# Substitutions in an antibody Fv modelled against a DUF433 protein

The starting design was an antibody Fv seated against a mostly helical face of a DUF433 domain-containing protein from Phaeodactylibacter sp. Every structure and effect on binding here is a computed estimate, plausible but never measured.

Target: MVNTLDSRIVVDENITSGKARIADTRITVKAIAIRHELLGHSAEEIASDYGLSLADIYTALAYYYTYKGEIEASIKEEEVLVQKLKKEIPSKLK

Starting design: VH: QVQLVESGGGLVKPGGSLRLSCVSSGFTFSKSAMSWVRQAPGGGLEWVANIAKNSNYAYYVDSVKGRFTSSRDNTKNSLFLQLNSLRAEDTGIYYCTRGATYLENWGQGTLVTVSS VL: DVVLTQSPLSLPVILGQPASISCRSSQSPDDDDGYRYFNWFQQRPGQSPRRLIYKISKRASGVPERFSGSGSGTDFTLEISRVEAEDVGIYYCMQANLYTVTFGQGTKVEIK

Predicted starting complex, target first:
């Protein structure tokens, strides 16, 4: 068996709601991508904070760019659902 | 030496508008998310907004959504906050901050007063 | 929505004595997808806030060793080992989540 870098990205329907994550962790590709691409955190800082290798961080970023449309759509769907719930059941969300 | 200098505060009537500016130096502005935090007179700190390093998203506290818009010009190391439909409860000192997670550096603040 | 509750809200201290401030987060750590950070800020009278502690326990540049942070889960603490006159002011805890930031209500530290 040849272990490739993408073997470090796993999808399991029962963990993190099926979101792509770093193997053996609950750290999602989405979290890594937002930190690095939007918030400007360095790969070294992200790796240090999570106890992960730089290879894991760059593998997650490569996965992000490969599947960028799907990940960004997931972010938008979560935002829409939260806003609907706040509108429809505001007393329960406070 | 990091510096953040806010401007554009003032006295305005309810329903009015202001545009706050923040000019930065001493770090690579274009690689950093930025934030706005405000402080009511005699009160505590309230986060107002974050904006991504490339302006492709911004997030706001619920009380200002639809009224405030943050923007940035990375060629001028400048961050902006457009304040529309101002209310008395928006009165306070508005701080520009570096980052979205750690708020590494803070400006001196600019005072916004919303009063009849 | 996340709420940070500081205790005490007012803290009279004696120069040279220790002081301690608590902060409790309403958010369970089980809701963490890898993005949940705790920081402490100091605001001296008439000044802007400055960062004291980030990532629970790391001192920001230029912050004296008498300041330390600790905590886990929902409970966090800022300690001053020996209070000095320049330590008067208001101290805020803060939690950063992926999209939002929440501050505690503040603890006013005064010399007795």
């Amino acid at each position: 068996m040849v272990n490739t870098l993408d073997s470090r990205i796993v999808v399991d329907e029962n963990i993190t709601s099926g979101k792509a994550r770093i193997a053996d962790t609950r750290i999602t590709v989405k979290a890594i991508a937002i930190r690095h691409e939007l918030l400007g955190h360095s790969a070294e800082e992200i790796a240090s904070d999570y106890g992960l290798s730089l290879a894991d961080i760059y593998t997650a970023l490569a996965y992000y760019y490969t599947y960028k449309g799907e990940i960004e759509a997931s972010i938008k769907e979560e935002e829409v659902l939260v806003q609907k719930l706040k509108k429809e059941i505001p007393s329960k969300l406070k | 030496q990091v510096q953040l200098v806010e401007s554009g505060g003032g006295l305005v009537k309810p329903g009015g508008s202001l545009r706050l500016s923040c000019v930065s130096s001493g770090f690579t502005f274009s690689k950093s998310a930025m934030s706005w935090v405000r402080q009511a007179p005699g009160g505590g700190l309230e986060w107002v907004a974050n904006i991504a390093k490339n302006s492709n998203y911004a997030y706001y506290v619920d009380s200002v959504k639809g009224r405030f818009t943050s923007s940035r010009d990375n060629t001028k190391n400048s961050l902006f906050l457009q304040l529309n439909s101002l209310r008395a409860e928006d009165t306070g000192i508005y701080y520009c901050t570096r980052g979205a997670t750690y708020l590494e550096n803070w400006g001196q603040g600019t005072l916004v007063t919303v009063s009849s | 929505d996340v709420v940070l509750t500081q205790s005490p809200l007012s803290l009279p201290v004696i120069l040279g004595q220790p002081a301690s401030i608590s902060c409790r987060s309403s958010q369970s750590p089980d809701d963490d997808d890898g993005y949940r950070y705790f920081n402490w800020f100091q605001q001296r009278p008439g000044q802007s806030p400055r960062r004291l502690i980030y990532k629970i326990s790391k001192r920001a540049s230029g912050v004296p060793e008498r300041f330390s942070g600790s905590g886990s889960g929902t409970d966090f603490t800022l300690e001053i080992s020996r209070v000095e006159a320049e330590d008067v002011g208001i101290y805020y805890c803060m939690q950063a989540n992926l999209y939002t930031v929440t501050f505690g209500q503040g603890t006013k530290v005064e010399i007795k």

Numbering runs sequentially along each chain, without an antibody scheme. Binder residues are labelled heavy or light; all others belong to the target.

Loops from both chains gathered around the target's Ile34, Arg35, Leu38 and Leu39. Nearby, CDR-H3 hydrogen-bonded to His41 and Glu45, and light Lys55 paired with Glu45 and Asp49. Each round modified the best design so far, called the template.

## Round 1: heavy Ala52 to Tyr, heavy Thr101 to Asn, light Tyr99 to Asp

Heavy Ala52 lay against Leu38, heavy Thr101 hydrogen-bonded to His41, and light Tyr99 covered Ile34. The variant was far inferior by the score. It could not be placed reliably, so no contacts explain the loss.

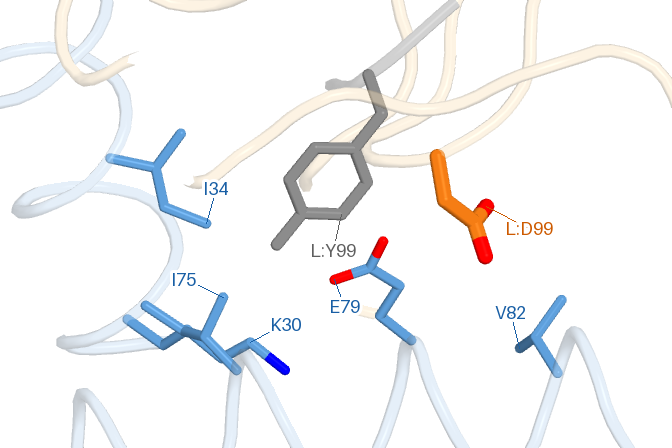
Light Tyr99 to Asp, with the old side chain gray, the new one orange, and target residues including Ile34 and Glu79 blue. These views use one predicted model apiece and draw its polar contacts as dashes; the text follows the consensus of the predictions, so the two can differ.

## Round 2: heavy Tyr102 to Arg, light Lys55 to His, light Tyr99 to Trp

Originally, heavy Tyr102 hydrogen-bonded to Glu45, light Lys55 bridged Glu45 and Asp49, and light Tyr99 met Ile34. These substitutions were expected to reduce affinity greatly. No dependable pose emerged, leaving the cause open.

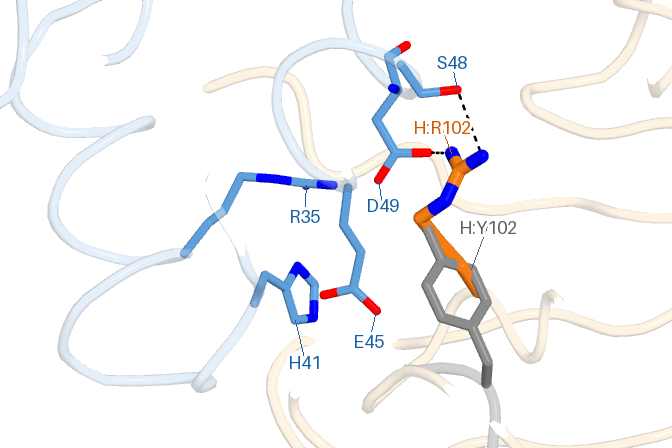
Heavy Tyr102 to Arg, with His41, Glu45 and Asp49.

## Round 3: heavy Tyr57 to Phe, light Asp32 to Ser

Heavy Tyr57 rested on Leu38, while light Asp32 had no consistent partner. Far superior by the score, this variant became the template.

The pose shifted, and heavy Phe57 nestled among Leu38, Glu72, Ile75 and Lys76. Heavy Lys53 gained a salt bridge to Glu37, and heavy Ala100 reached Leu39. Shedding the hydroxyl probably let the ring settle against nonpolar atoms, although light Ser32, still without a partner, may have contributed.

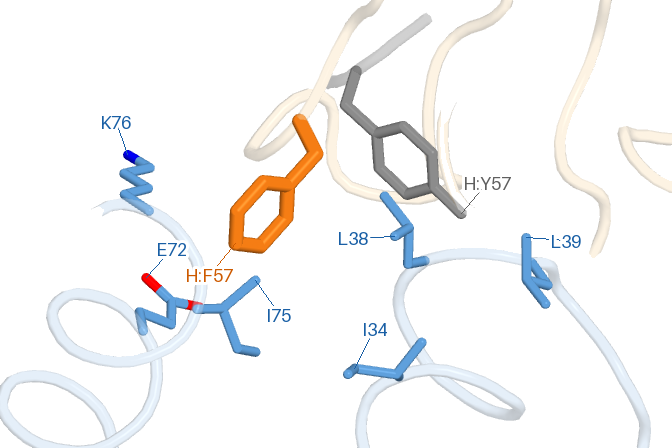
Heavy Tyr57 to Phe, with Leu38, Glu72, Ile75 and Lys76.

## Round 4: light Gly34 to Asn, light Tyr35 to Trp, light Leu98 to Ile

The backbone of light Gly34 hydrogen-bonded to Arg35, light Tyr35 covered Ala31, Ile34 and Arg35, and light Leu98 met Ile34 and Leu38. The score was essentially unchanged, and the template stayed.

Light Trp35 moved to Asp49 and Tyr50, and light Ile98 kept Ile34. Light Asn34 only grazed Arg35, but a new backbone hydrogen bond from light Asp33 perhaps compensated.

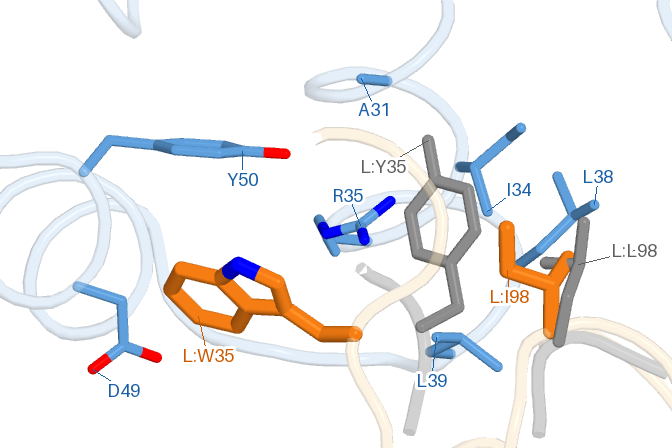
Light Tyr35 to Trp and light Leu98 to Ile, with Ile34, Asp49 and Tyr50.

## Round 5: heavy Tyr59 to Asp, light Tyr35 to Asp

Heavy Tyr59 leaned on Leu38 and Glu79, and light Tyr35 on Ala31, Ile34 and Arg35. Predicted affinity fell sharply, and the placement became uncertain. Trading rings for carboxylates plausibly removed packing while adding repulsion from the target's acids.

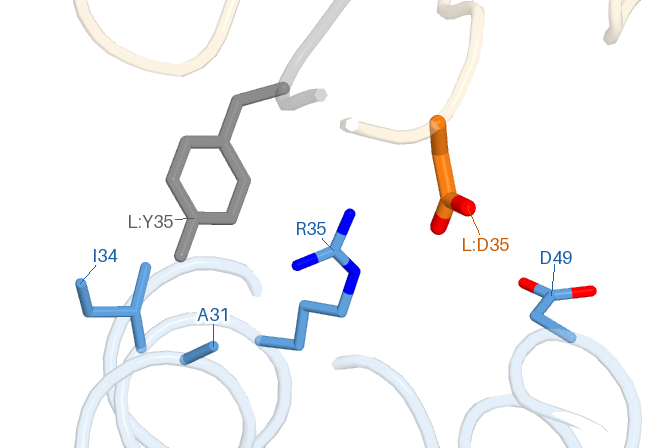
Light Tyr35 to Asp, overlaid on the earlier pose, with Ala31, Ile34 and Arg35.

## Round 6: heavy Lys53 to His, light Ser28 to Trp, light Gly34 to Gln

Heavy Lys53 paired with Glu37 and light Gly34 with Arg35; light Ser28 had no regular contact. By the score, the result was far inferior.

Heavy His53 merely brushed Glu37, light Gln34 skimmed Tyr50, and light Trp28 found no partner. Histidine is shorter than lysine and mostly neutral, so the lost salt bridge is one likely cause.

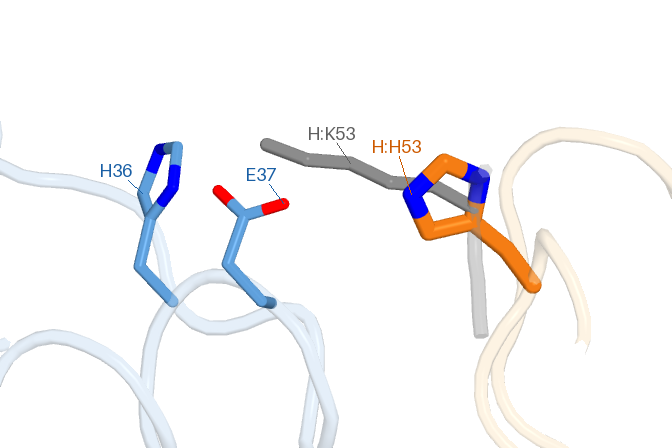
Heavy Lys53 to His, with His36 and Glu37.

## Round 7: heavy Phe57 to Tyr, heavy Ala100 to Pro, light Tyr35 to Phe

Heavy Phe57 sat among Leu38, Glu72, Ile75 and Lys76, heavy Ala100 touched Leu39, and light Tyr35 covered Ala31, Ile34 and Arg35. A large reduction in affinity was expected.

The pose shifted, leaving heavy Tyr57 with Leu38 alone and breaking the Glu37 salt bridge. Heavy Pro100 kept Leu39, and light Phe35 met Arg35 and Leu39. The return of several starting contacts suggests that the restored hydroxyl mattered, though it was not tested alone.

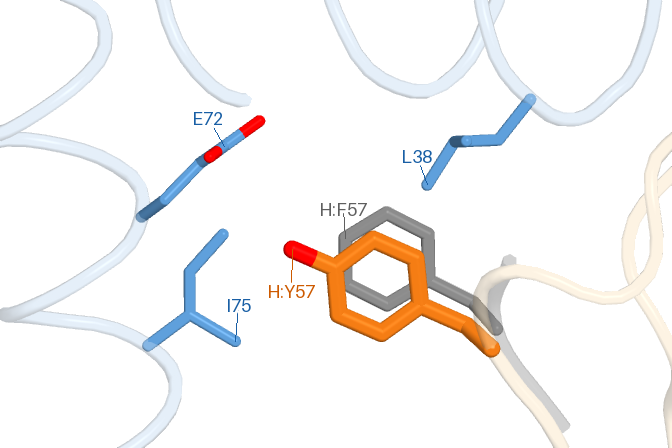
Heavy Phe57 to Tyr, with Leu38, Glu72 and Ile75, the old binder overlaid on the new pose.

## Round 8: light Asp30 to Glu, light Tyr35 to Phe, light Leu98 to Ile

Light Asp30 lacked a stable contact, while light Tyr35 and light Leu98 shared Ile34 and its neighbours. The variant was superior by the score, and all three substitutions entered the template.

Light Phe35 added Leu39 to Ala31, Ile34 and Arg35, and light Tyr37 also reached Leu39. Light Ile98 held Ile34; light Glu30 remained unpaired. Better coverage of the hydrophobic patch may explain the shared gain.

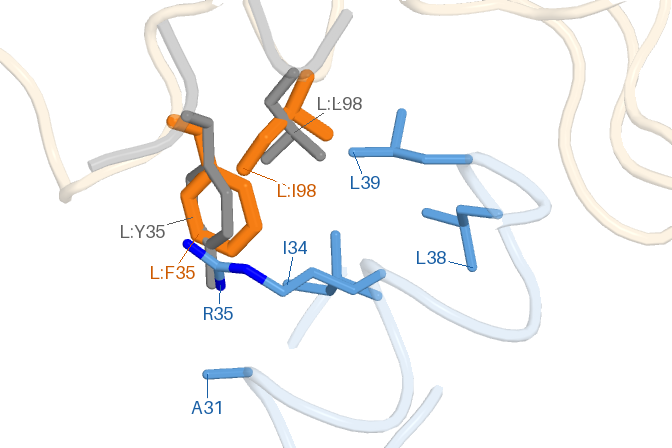
Light Tyr35 to Phe and light Leu98 to Ile, with Ile34, Arg35 and Leu39.

## Round 9: heavy Asn54 to Val, light Phe35 to Thr, light Tyr37 to Asp

Heavy Asn54 grazed Glu37, light Phe35 covered the hydrophobic patch, and light Tyr37 lay against Leu39 and His41. The changes were expected to reduce affinity severely.

In a shifted pose, heavy Val54 lost contact and light Thr35 retained only Ala31. Light Asp37 formed a salt bridge with Arg35, apparently too little to offset the lost aromatic packing.

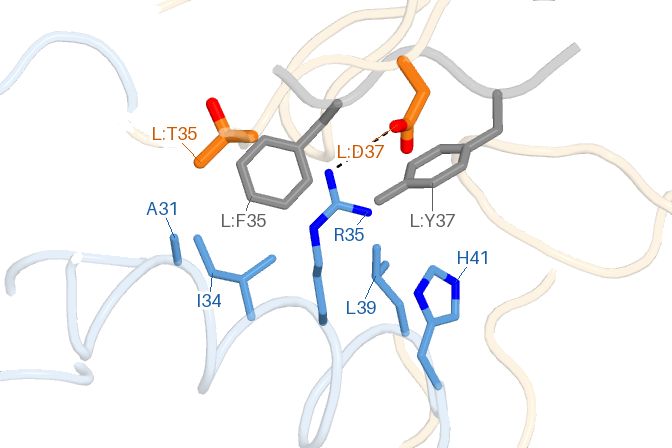
Light Phe35 to Thr and light Tyr37 to Asp, with Ala31, Arg35 and Leu39.

## Round 10: heavy Lys53 to Ala, heavy Phe57 to Val

Heavy Lys53 supplied the Glu37 salt bridge, and heavy Phe57 spanned from Leu38 to the Ile75 region. This pair proved far inferior by the score.

The binder moved, with heavy Ala53 scarcely reaching Glu37 and Leu38, and heavy Val57 making no lasting contact. Both side chains were probably too short.

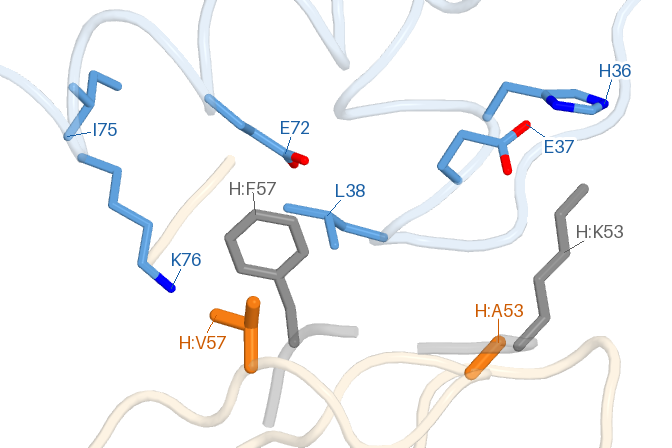
Heavy Phe57 to Val and heavy Lys53 to Ala, with Glu37, Leu38 and Ile75.

## Round 11: heavy Asn56 to Asp, heavy Tyr59 to Asn, light Lys55 to His

Heavy Asn56 hydrogen-bonded to Glu72, heavy Tyr59 rested on Glu79, and light Lys55 bridged Glu45 and Asp49. Expected affinity dropped steeply.

As the pose changed, heavy Asp56 moved to Leu38, heavy Asn59 brushed Gln83, and light His55 hydrogen-bonded to the Asp49 backbone. Adding a negative charge and removing a positive one presumably suited this acidic surface poorly.

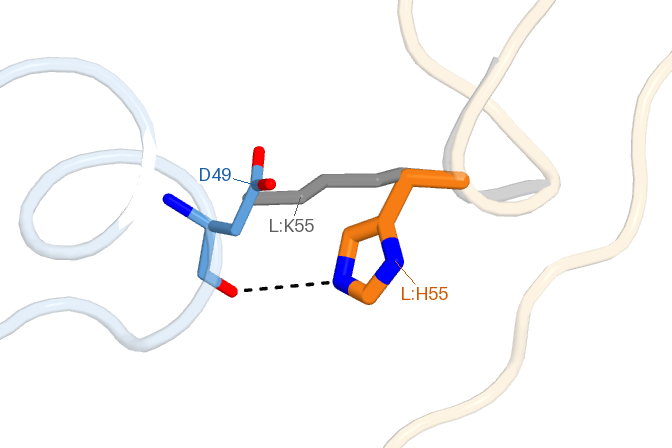
Light Lys55 to His, with Asp49, the old binder overlaid on the new pose.

## Round 12: heavy Asn54 to Tyr, light Tyr99 to His

Heavy Asn54 just reached Glu37, and light Tyr99 lay on Glu79. The variant was inferior by the score.

Heavy Tyr54 skimmed Glu37 and Tyr65, while light His99 kept Glu79 and added a hydrogen bond to it. These contacts do not explain the decline.

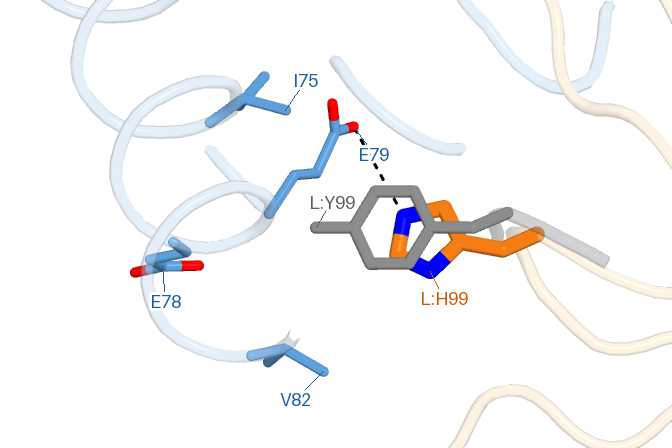
Light Tyr99 to His, with Glu78 and Glu79.

## Round 13: heavy Lys31 to Tyr, heavy Tyr59 to Arg

Heavy Lys31 grazed Gly40, and heavy Tyr59 pressed against Glu79. Replacing them was expected to reduce affinity greatly.

Heavy Tyr31 had no partner, while heavy Arg59 met Leu38 and formed a salt bridge with Glu79. Packing lost elsewhere, at Glu37, His41 and Lys76, may have outweighed that bridge.

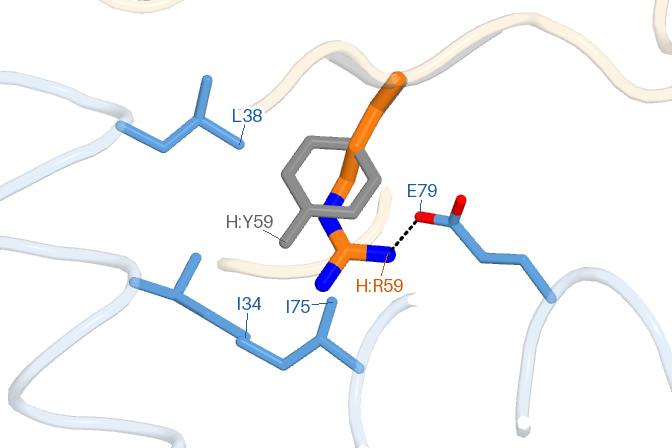
Heavy Tyr59 to Arg, with Leu38 and Glu79, the old binder overlaid on the new pose.

## Round 14: heavy Leu103 to Phe, light Ile98 to Leu

Heavy Leu103 made no persistent contact, and light Ile98 touched Ile34. The variant scored about level with the template, which was retained.

Heavy Phe103 stayed unengaged and light Leu98 still met Ile34, suggesting that either leucine or isoleucine served there.

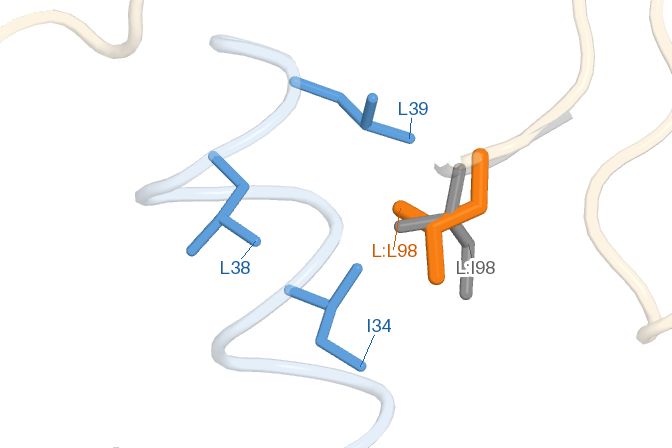
Light Ile98 to Leu, with Ile34, Leu38 and Leu39.

## Round 15: heavy Tyr102 to Gln, light Phe35 to Trp

Heavy Tyr102 lay against His41 and hydrogen-bonded to Glu45; light Phe35 covered the hydrophobic patch. The score judged this variant far inferior.

Heavy Gln102 kept only His41, which heavy Thr101 released, and light Trp35 lay against Arg35, His41 and Asp49. Since that tryptophan was tolerated in round 4, disruption of CDR-H3 seems the likelier cause.

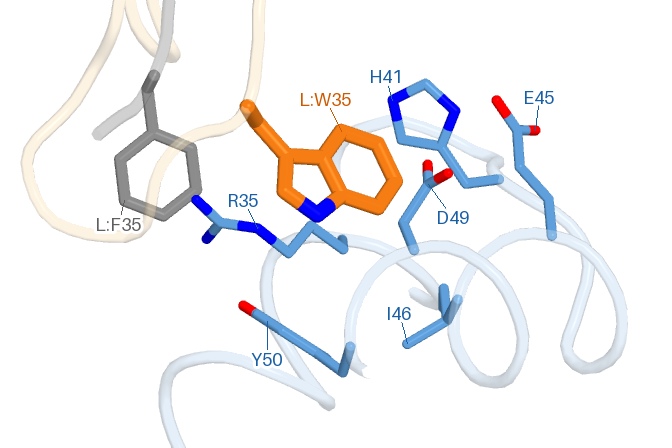
Light Phe35 to Trp, with Arg35, His41 and Asp49, the old binder overlaid on the new pose.

## Round 16: heavy Tyr102 to Leu, light Ile98 to Tyr, light Tyr99 to His

Heavy Tyr102 engaged His41 and Glu45, light Ile98 met Ile34, and light Tyr99 met Glu79. A large loss of affinity was predicted.

Light Tyr98 spread over Ile34, Leu38 and Leu39, but light His99 disengaged and heavy Leu102 hardly reached His41 or Glu45. Heavy Thr101 again lost His41, suggesting that the neighbouring tyrosine had supported it.

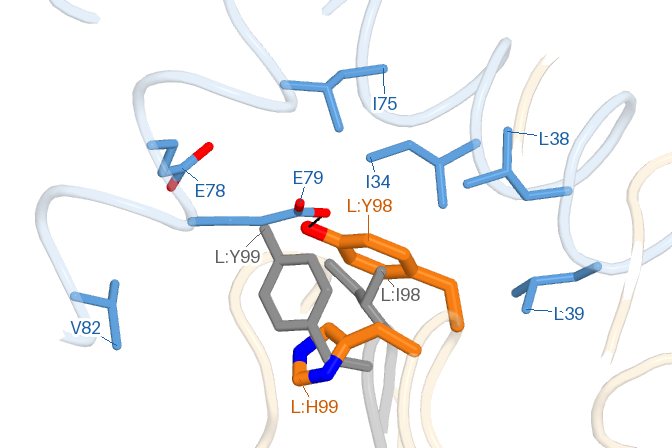
Light Ile98 to Tyr and light Tyr99 to His, with Ile34, Leu38 and Glu79.

## The resulting design and the target's preferences

The round 8 template was the best overall, far superior to the start by the score and confidently placed. It carried heavy Phe57, light Glu30, light Ser32, light Phe35 and light Ile98.

Final design: VH: QVQLVESGGGLVKPGGSLRLSCVSSGFTFSKSAMSWVRQAPGGGLEWVANIAKNSNFAYYVDSVKGRFTSSRDNTKNSLFLQLNSLRAEDTGIYYCTRGATYLENWGQGTLVTVSS VL: DVVLTQSPLSLPVILGQPASISCRSSQSPEDSDGFRYFNWFQQRPGQSPRRLIYKISKRASGVPERFSGSGSGTDFTLEISRVEAEDVGIYYCMQANIYTVTFGQGTKVEIK

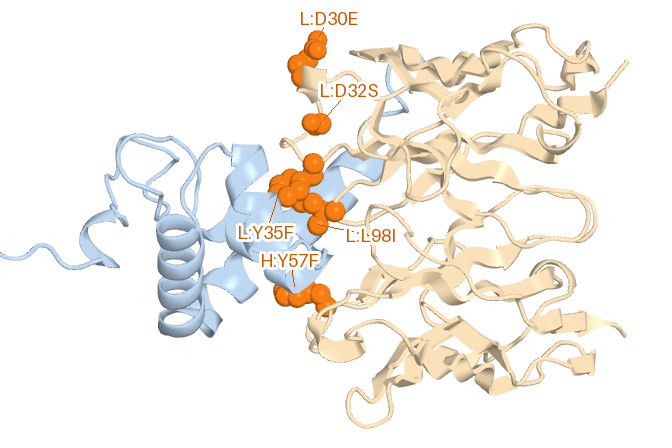
The final complex, with the target pale blue, the binder pale orange and the substituted side chains as orange spheres.

The predictions favored nonpolar cover over Ile34, Leu38, Leu39 and Ile75: phenylalanine at heavy 57 and light 35, with leucine or isoleucine at light 98. Around this core, they favored partners for the target's acids, namely heavy Lys53 for Glu37, light Lys55 for Glu45 and Asp49, and heavy Asn56 for Glu72. They also preferred keeping heavy Thr101 and heavy Tyr102 at His41 and Glu45, and tyrosines at heavy 59, light 37 and light 99.

Because substitutions always came in groups, these individual preferences are inferences. On that basis, the predictions argued against a hydroxyl or small side chain at heavy 57, against removing either lysine, and against exchanging interface rings for charged residues, even where a new salt bridge formed.